Side-chain swaps in a nanobody against UPF0147 protein Vdis_0933

A glutamate next to an aspartate marks an acidic patch on the helical surface of the target, UPF0147 protein Vdis_0933 from Thermoprotei. The binder is a 120-residue nanobody. Every structure and every effect on binding here is a computed judgment, not a measurement.

Target sequence: MFLYLIINDCSAKRSFLVVKNMSSRQTPGLSRDETDERIKQALYYLTRVVQDMGIPRNIRRAASEAVRVLMDPNMSPGLKASTVISILDEALADPNMPLFSRVIFWQVISLLEQIKDSV

Starting nanobody: QGQLVESGGGLVQPGGSLRLSCADAGDGIGSGTTAWYRQAPGKERELVARIYRTGYPRYADFVKGRFTISRDNAKSTLYLQMNSLKPEDTAMYYCARRTRRGRGLYTTYWGQGTRVTVSA

Predicted structure:
């Protein structure tokens, strides 16, 4: 209670105080830099799968397809995200998929769903 | 119900063209990933081309730009335009549709196939 009053009291930044906390219903979408960072992170995780010869070939192939989509300069980020999510989700149907690669695919899907949702 | 019917196969000379069609009476072509596979005698069935639900196409390396996958969601029909055909393209060609049942859970529906023969 009193922390709220103390925080608001002495700033010359009246405009940020009055409006931003209560009237803003809009969450900012992902910036281009935030989108690029998520794509970069997805590429990092997927490349680890591609390079691990202990992972079955069909799983490494799915990761390689996903990498090629993420690197396609003619695709919008939203289309990249939706397509890679489809590729990885289909691969997750393999009951023999190693747990390590399954966790990685879930992490990548989670990263990319943020791009798909923010379009 | 979920029945896929291929057509458009036949006998063609090397360098020729064919257009395969796959009609889905269940109106499911646009609902998921759809693909063309082929199987030559004595060989394993192999992917030729795939189109994801997003419309993004992928091709096997041996296609090398000769084939084009497409779909018409209004007609619930998948197509494969095959150009510059070679004798090694001789096979039974199958349409496949994958329907998502949940995260990582899919059902695959197969057609009966259409024969493509490329010979002089």
């Amino acid at each position: 209670m009193f922390l709220y009053l103390i925080i608001n009291d002495c700033s010359a930044k009246r405009s940020f105080l009055v409006v931003k906390n209560m009237s803003s219903r809009q969450t900012p979408g992902l910036s281009r830099d935030e989108t690029d960072e998520r794509i970069k992170q997805a590429l990092y995780y997927l490349t680890r799968v591609v390079q691990d010869m202990g992972i079955p070939r069909n799983i490494r192939r799915a990761a390689s397809e996903a990498v090629r989509v993420l690197m396609d300069p003619n695709m919008s980020p939203g289309l990249k995200a939706s397509t890679v999510i489809s590729i990885l989700d289909e691969a997750l149907a393999d009951p023999n998929m190693p747990l390590f690669s399954r966790v990685i695919f879930w992490q990548v899907i989670s990263l990319l769903e943020q791009i798909k949702d923010s379009v | 119900q979920g029945q896929l019917v291929e057509s458009g196969g036949g006998l063609v000379q090397p360098g020729g063209s064919l257009r395969l069609s796959c009609a889905d009476a269940g109106d499911g072509i646009g609902s998921g990933t759809t693909a063309w596979y082929r199987q030559a005698p004595g060989k394993e069935r192999e992917l030729v081309a795939r189109i994801y639900r997003t419309g993004y196409p992928r091709y096997a390396d041996f296609v090398k730009g000769r084939f084009t996958i497409s779909r018409d969601n209004a007609k619930s029909t998948l197509y494969l335009q095959m150009n510059s055909l070679k004798p090694e393209d001789t096979a039974m060609y199958y349409c496949a549709r994958r329907t998502r049942r949940g995260r990582g859970l899919y059902t695959t529906y197969w057609g009966q196939g259409t024969r493509v023969t490329v010979s002089a």

Numbering runs sequentially along each chain, not by an antibody scheme. The target's acidic pair is Glu90 and Asp89. At the start, the binder meets it with Thr33 in the CDR1 loop and with Arg98, Arg100, Arg103, Gly104 and Tyr106 in CDR3. In CDR2, Tyr52, Thr54 and Tyr56 cover a neighboring target surface that includes Val69, Thr83 and Ile87. Each round makes one or more swaps in the template, the best design so far.

In round 1, the binder carrying T33S is predicted to outperform the starting design. Threonine at this CDR1 position both hydrogen-bonds to target Glu90 and rests against it. Serine, smaller by a methyl group, keeps only the hydrogen bond, so the extra packing appears unnecessary. Ser33 enters the template.

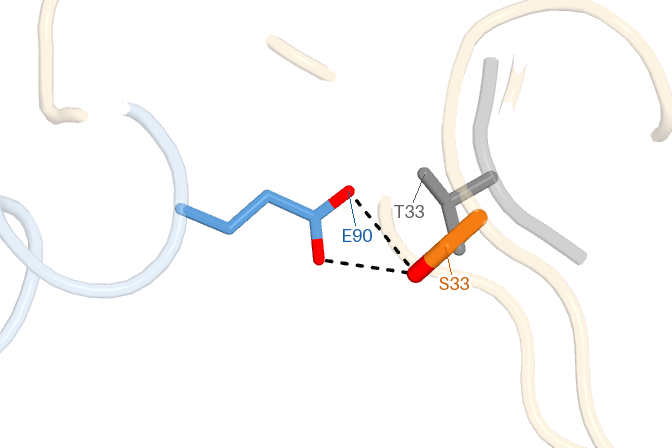
T33S beside target Glu90, with the old side chain in gray, the new one in orange and the target in blue. Only one of the repeated predictions is pictured each time, with dashes for its possible hydrogen bonds; the description keeps to bonds found in a majority of the models.

In round 2, the S33K variant performs far worse than the template in the prediction. Serine's hydrogen bond to target Glu90 gives way to a complex that cannot be modelled reliably. Lysine might seem a natural partner for glutamate, but it may crowd a spot already served by binder arginines. Ser33 stays.

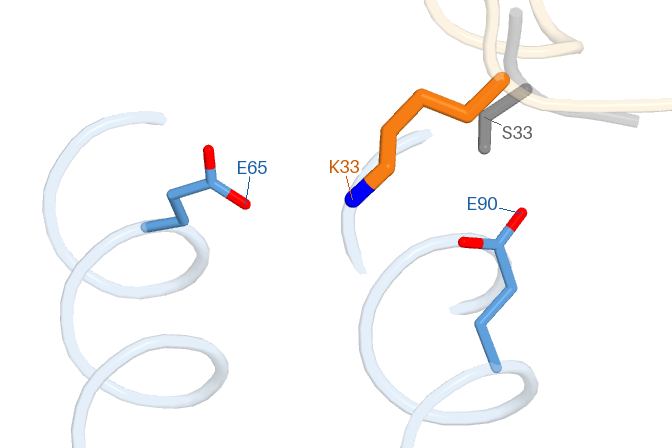
S33K with target Glu65 and Glu90.

Round 3 sets Y56R+R58Y+R98H against the template: the variant is expected to bind more weakly. In the template, Tyr56 lies against target Val69, Met75 and Thr83, while Arg58 and Arg98 form salt bridges to target Glu65 and Glu90, respectively. The variant has no dependable placement, and no single swap can be blamed. None is kept.

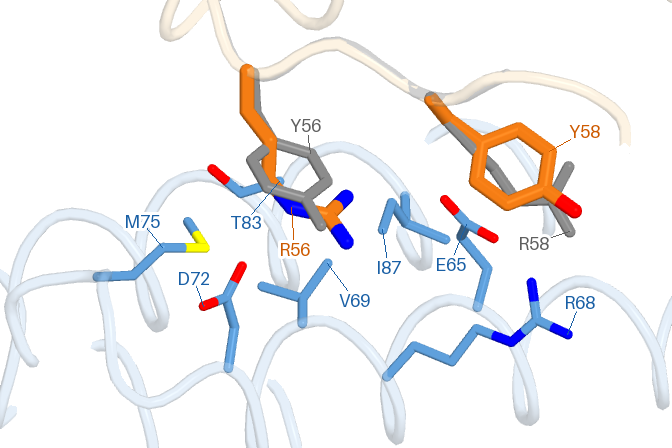
Y56R+R58Y laid onto the template's pose, near target Glu65, Val69, Met75 and Thr83.

In round 4, the binder carrying S33D+R53M+R58K is predicted to outperform the template by a wide margin. Position 33 gives up its hydrogen bond to target Glu90, position 53 loses a glancing touch on target Ser86, and neither new residue has a steady partner. In CDR2, Lys58 bridges to target Glu90, whereas Arg58 paired with Glu65.

Elsewhere, binder Tyr52 gains a hydrogen bond and packing with Glu90, Tyr56 settles against Glu65, and Tyr106 loses its hydrogen bond to Asp89. The interface seems to regroup around Glu90, though this round cannot divide the credit. All three swaps carry forward.

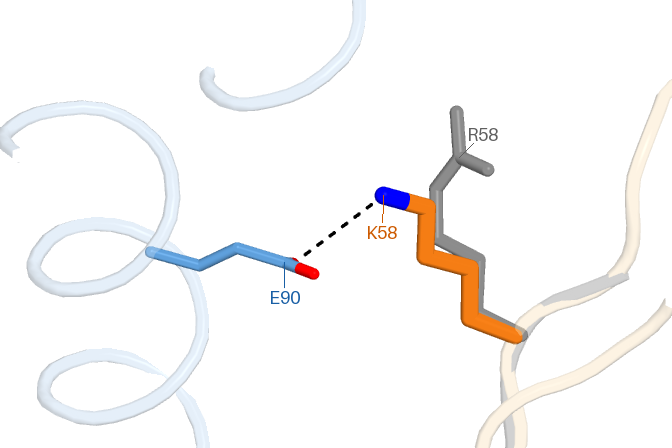
R58K beside target Glu90, with the old binder laid onto the new pose.

In round 5, the D33S reversal fares far worse than the template in the model. Serine regains its hydrogen bond to target Glu90, but binder Tyr52 and Tyr56 lose theirs to target Glu90 and Glu65. Asp33 therefore matters without steadily touching the target, and it stays. Its negative charge may organize the binder's positive side chains around Glu90, which would also fit lysine's poor showing here.

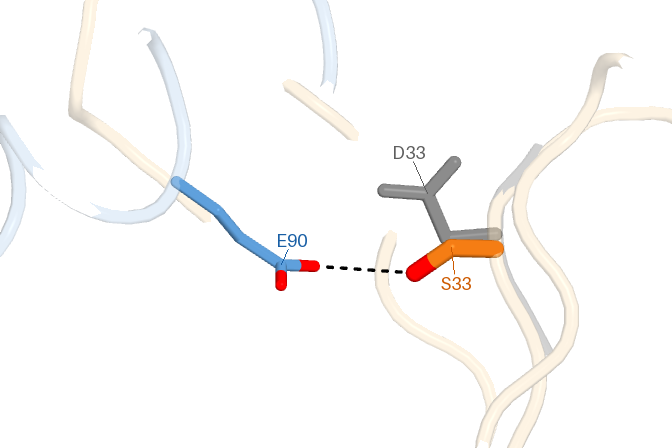
D33S beside target Glu90.

Round 6 compares R103M with the template: predicted binding is far weaker. In CDR3, Arg103 forms salt bridges to target Asp89 and Glu113 and lies along target Leu92, Trp106 and Ile109. Methionine preserves part of that nonpolar contact but neither bridge, which suggests that the charged tip is important. Arg103 is retained.

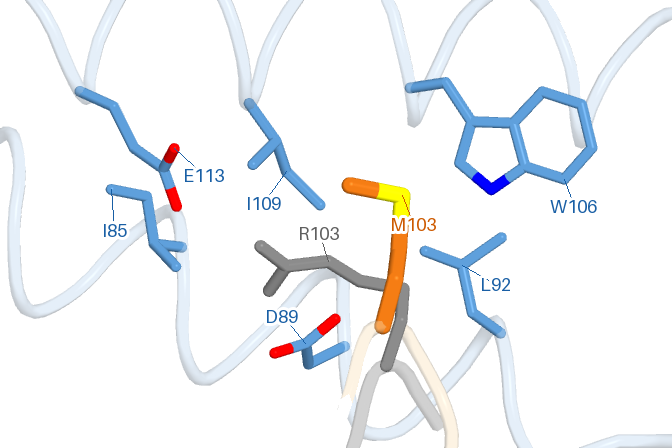
R103M among target Asp89, Leu92, Trp106, Ile109 and Glu113.

In round 7, the binder carrying T54F+K58S+R98H is predicted to fall far short of the template and is dropped. Binder Thr54 hydrogen-bonds to target Thr83 and nestles against Leu79 and Ser82, where phenylalanine may be too large. The other swaps remove side chains that bridge to target Glu90. The variant's position is uncertain, so these remain possible causes only.

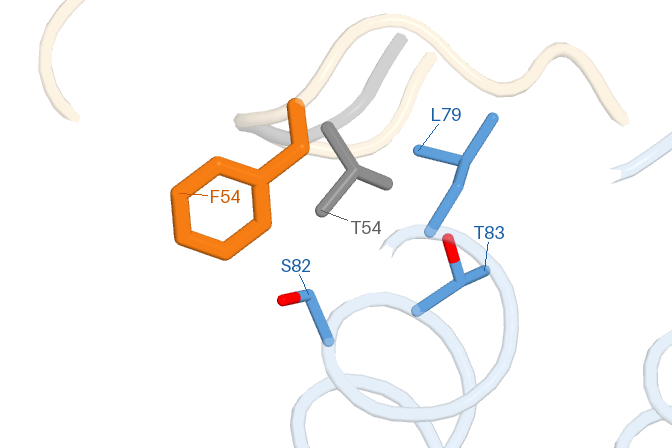
T54F beside target Leu79, Ser82 and Thr83.

In round 8, the Y52V+G102R+G104F variant does far worse than the template in computed binding. Binder Tyr52 had covered target Ser86, Ile87 and Glu90, while Gly102 grazed Asp89 and Gly104 bonded to it through the backbone. No trustworthy complex emerges. Losing the ring or burdening the CDR3 glycine positions with bulk could each be responsible, and the template stands.

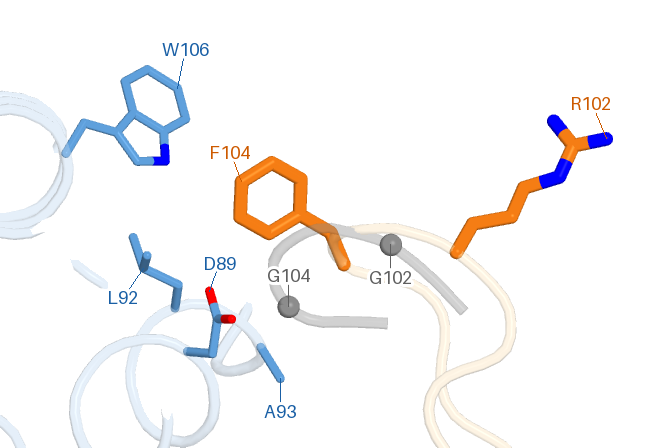
G102R+G104F near target Asp89, Leu92, Ala93 and Trp106.

Round 9 puts P57A+K58N+Y106F against the template: the variant is expected to bind far more weakly. Binder position 57 has no steady target contact either way. Asn58 touches target Glu65 instead of bridging to Glu90, and Phe106 still packs but cannot make tyrosine's hydrogen bond to the Glu90 backbone. Binder Tyr52 also loses its packing there. The set is discarded, its effects unseparated.

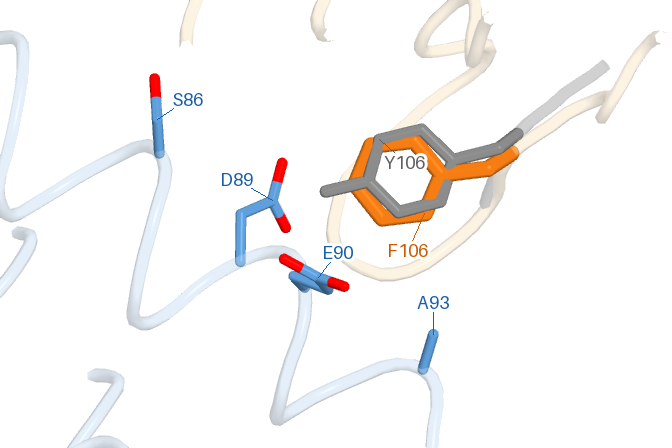
Y106F with target Ser86, Asp89, Glu90 and Ala93.

In round 10, the binder carrying R50L+Y52L+R103K is predicted to underperform the template badly. In CDR2, Arg50 had a salt bridge and Tyr52 a hydrogen bond to target Glu90, and leucine can supply neither. Lys103 keeps the charge that paired with target Asp89 and Glu113, but has less reach. The model cannot place this variant with confidence, and it is set aside.

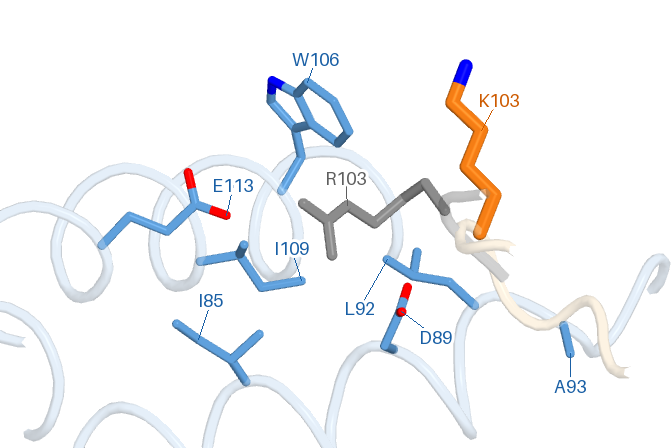
R103K laid onto the template's pose, near target Asp89, Leu92, Ile109 and Glu113.

In round 11, K58N alone performs far worse than the template in the prediction. Asparagine hydrogen-bonds to target Glu65, but the salt bridge to Glu90 disappears, as do binder Tyr52's contacts with Glu90 and Tyr56's hydrogen bond to Glu65. Lys58 appears to support its CDR2 neighbors, and it stays. This swap could by itself account for round 9.

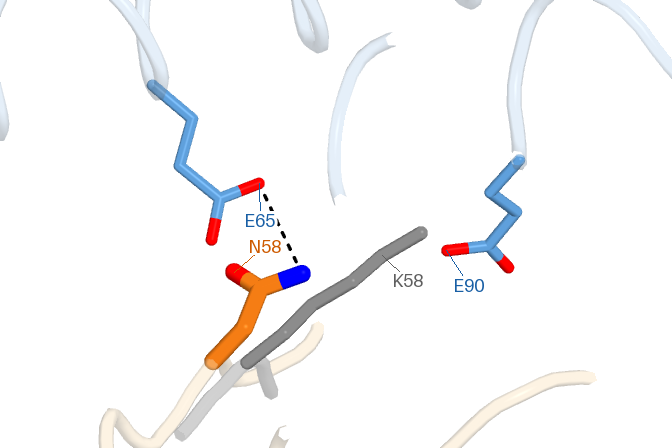
K58N with target Glu65 and Glu90.

Round 12 weighs R50H+T54V+Y56N against the template: modelled binding is far weaker, with no reliable arrangement of the complex. Short, mostly neutral histidine is a poor substitute in Arg50's bridge to target Glu90. Valine lacks the hydroxyl that Thr54 offers target Thr83, and asparagine lacks the ring that Tyr56 spreads over target Glu65, Val69 and Thr83. Any of these could matter, and none is adopted.

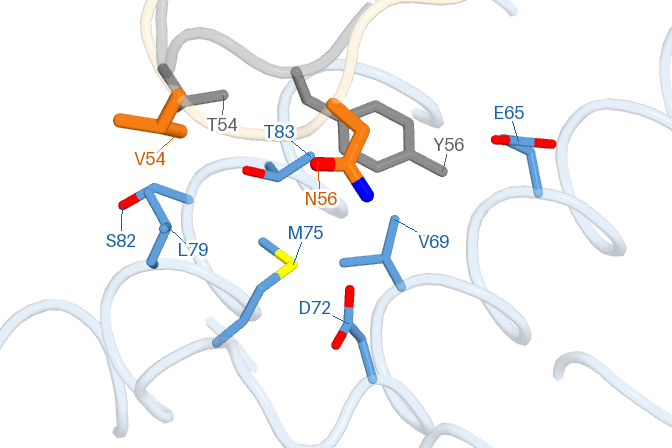
T54V+Y56N laid onto the template's pose, near target Glu65, Val69, Leu79 and Thr83.

In round 13, the binder carrying T54M+R98H+R103V is predicted to trail far behind the template. The swaps replace the threonine bonded to target Thr83 and the arginines paired with target Glu90, Asp89 and Glu113. Stripping positive charge from an interface with so many acids is a plausible cause, but the new contacts are too uncertain to read. The template is unchanged.

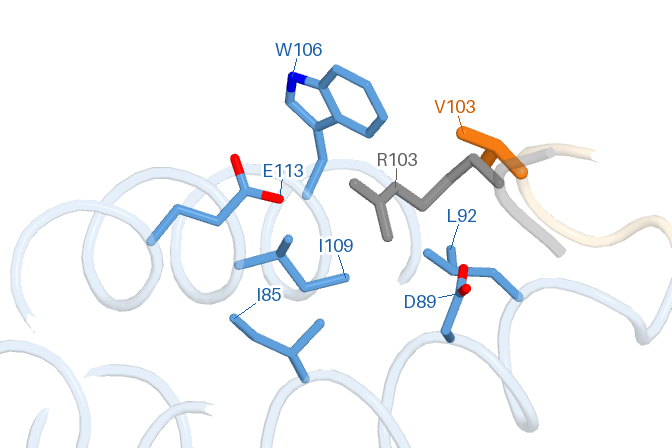
R103V laid onto the template's pose, near target Asp89, Leu92, Trp106 and Glu113.

In round 14, the R103G variant comes out far worse than the template in the computation and finds no settled position. Glycine offers neither the bridges to target Asp89 and Glu113 nor the packing along Leu92 and Ile109. Together with the methionine result, this argues for a long, charged side chain, so Arg103 remains.

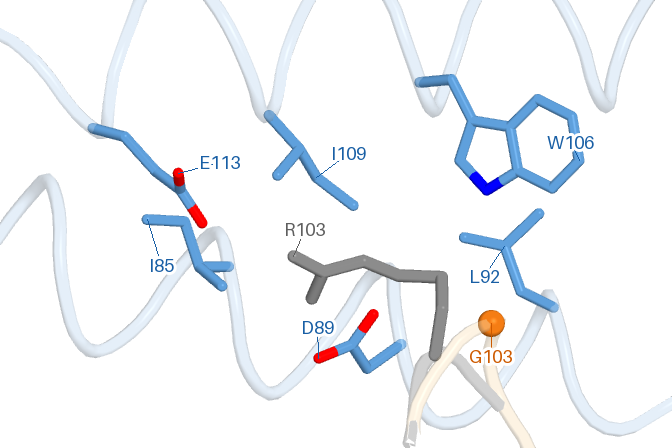
R103G among target Asp89, Leu92, Trp106, Ile109 and Glu113.

Round 15 sets M53D against the template: the variant is predicted to bind more tightly. Methionine at this CDR2 position had no steady partner, whereas aspartate hydrogen-bonds to target Ser86. In the binder's framework, Asp61 gains a salt bridge to target Arg57, while binder Arg103 loses its packing against Asp89. A short hydrogen-bond acceptor seems to suit the small, polar serine. Asp53 joins the template.

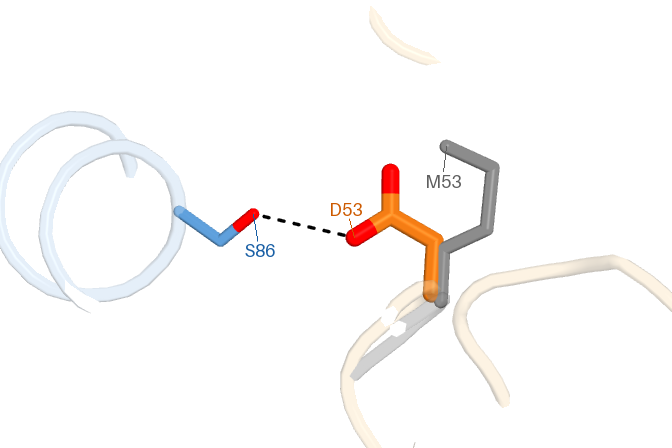
M53D beside target Ser86.

In round 16, the binder carrying G104L is expected to underperform the template by a long way. Gly104 bonds through its backbone to target Asp89, and with leucine there the model finds no convincing complex. This close approach may leave no room for a side chain, or may need a backbone shape that glycine adopts most easily. Gly104 stays.

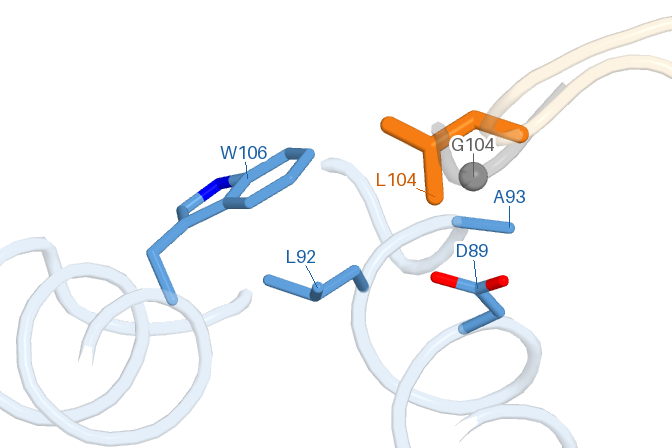
G104L near target Asp89, Leu92, Ala93 and Trp106.

In round 17, the R98E+R100K+Y106R variant performs far worse than the template in the model. Glu98 loses arginine's bridge to target Glu90 and may be repelled by it. Lys100 bonds to target Ser86 instead of pairing with Asp89. Arg106 does bridge to Asp89, but gives up tyrosine's packing across Asp89, Glu90 and Ala93. The new contacts apparently fail to compensate, and these CDR3 swaps are dropped.

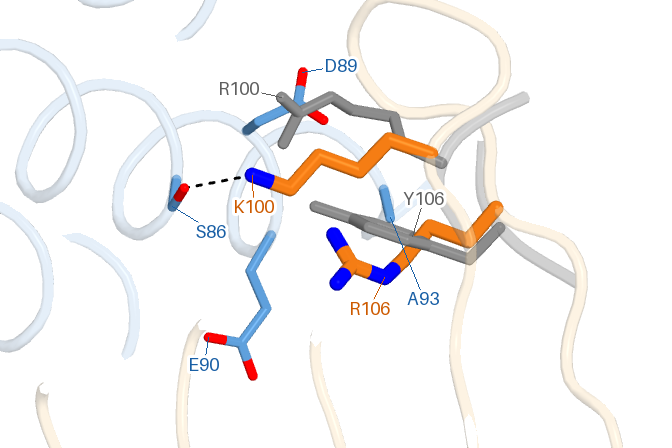
R100K+Y106R with target Ser86, Asp89, Glu90 and Ala93.

Round 18 compares Y106F alone with the template: they are predicted to bind about equally. Phenylalanine keeps the packing against target Asp89, Glu90 and Ala93 while losing the hydrogen bonds, so the ring seems more important than its hydroxyl. The bridge from binder Asp61 to target Arg57 also goes, with no clear net cost. The template keeps Tyr106.

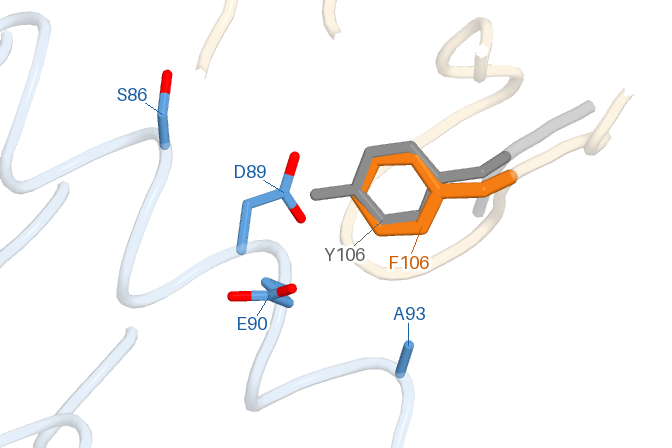
Y106F beside target Ser86, Asp89, Glu90 and Ala93.

In round 19, the binder carrying R50K is predicted to fall far below the template. Lysine still bridges to target Glu90, although binder Arg98 and Tyr106 lose some packing and binder Asp61 loses its bridge to target Arg57. These changes do not readily explain so large a drop. Arginine's broad, flat tip may help position its neighbors, and Arg50 is kept.

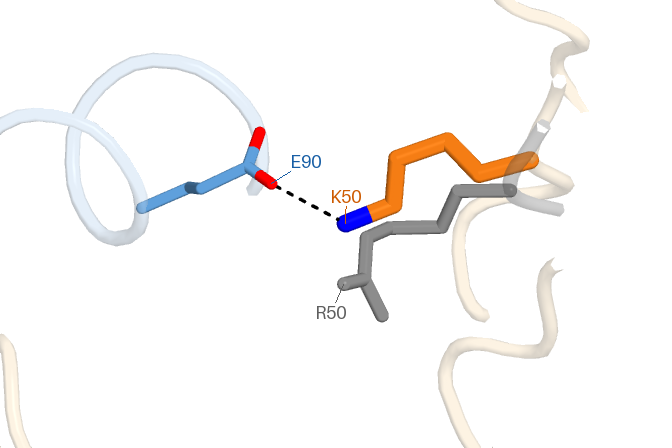
R50K beside target Glu90.

The best design overall is the template from round 15. It differs from the start by T33D+R53D+R58K, has a confidently modelled interface and is predicted to bind far better.

Final nanobody: QGQLVESGGGLVQPGGSLRLSCADAGDGIGSGDTAWYRQAPGKERELVARIYDTGYPKYADFVKGRFTISRDNAKSTLYLQMNSLKPEDTAMYYCARRTRRGRGLYTTYWGQGTRVTVSA

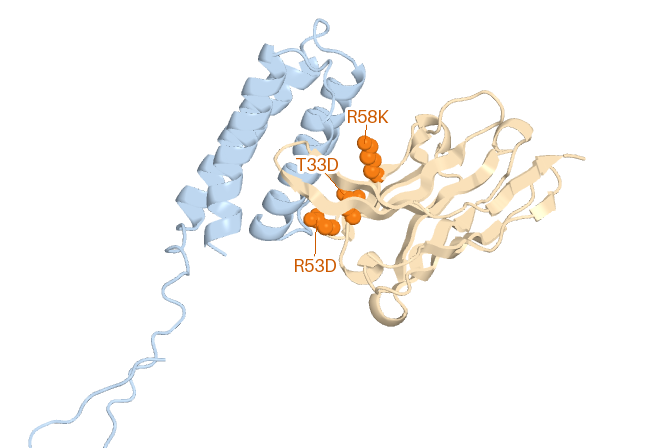
The whole final complex, with the target in pale blue, the binder in pale orange and the side chains of T33D+R53D+R58K as orange spheres.

Against this target, the predictions favor precisely placed positive charge. Binder Arg50, Lys58 and Arg98 surround target Glu90, Arg100 meets Asp89, and Arg103 spans Asp89 and Glu113. Single swaps support arginine at 50 and 103 and lysine at 58, while positions 98 and 100 are tested only in combinations. The predictions also favor aspartate at binder position 53, facing target Ser86, and at 33, where the benefit seems indirect.

Around these charges, the modelled interface rests on binder tyrosines at 52 and 56, a small hydroxyl-bearing residue at 54, glycine at 104 and either tyrosine or phenylalanine at 106, though the evidence for 52, 54 and 56 also comes from combined swaps. The predictions advise against lysine at 33, bulk at 104, removing the positive charges that face the target's acids, and assuming that lysine can stand in for arginine.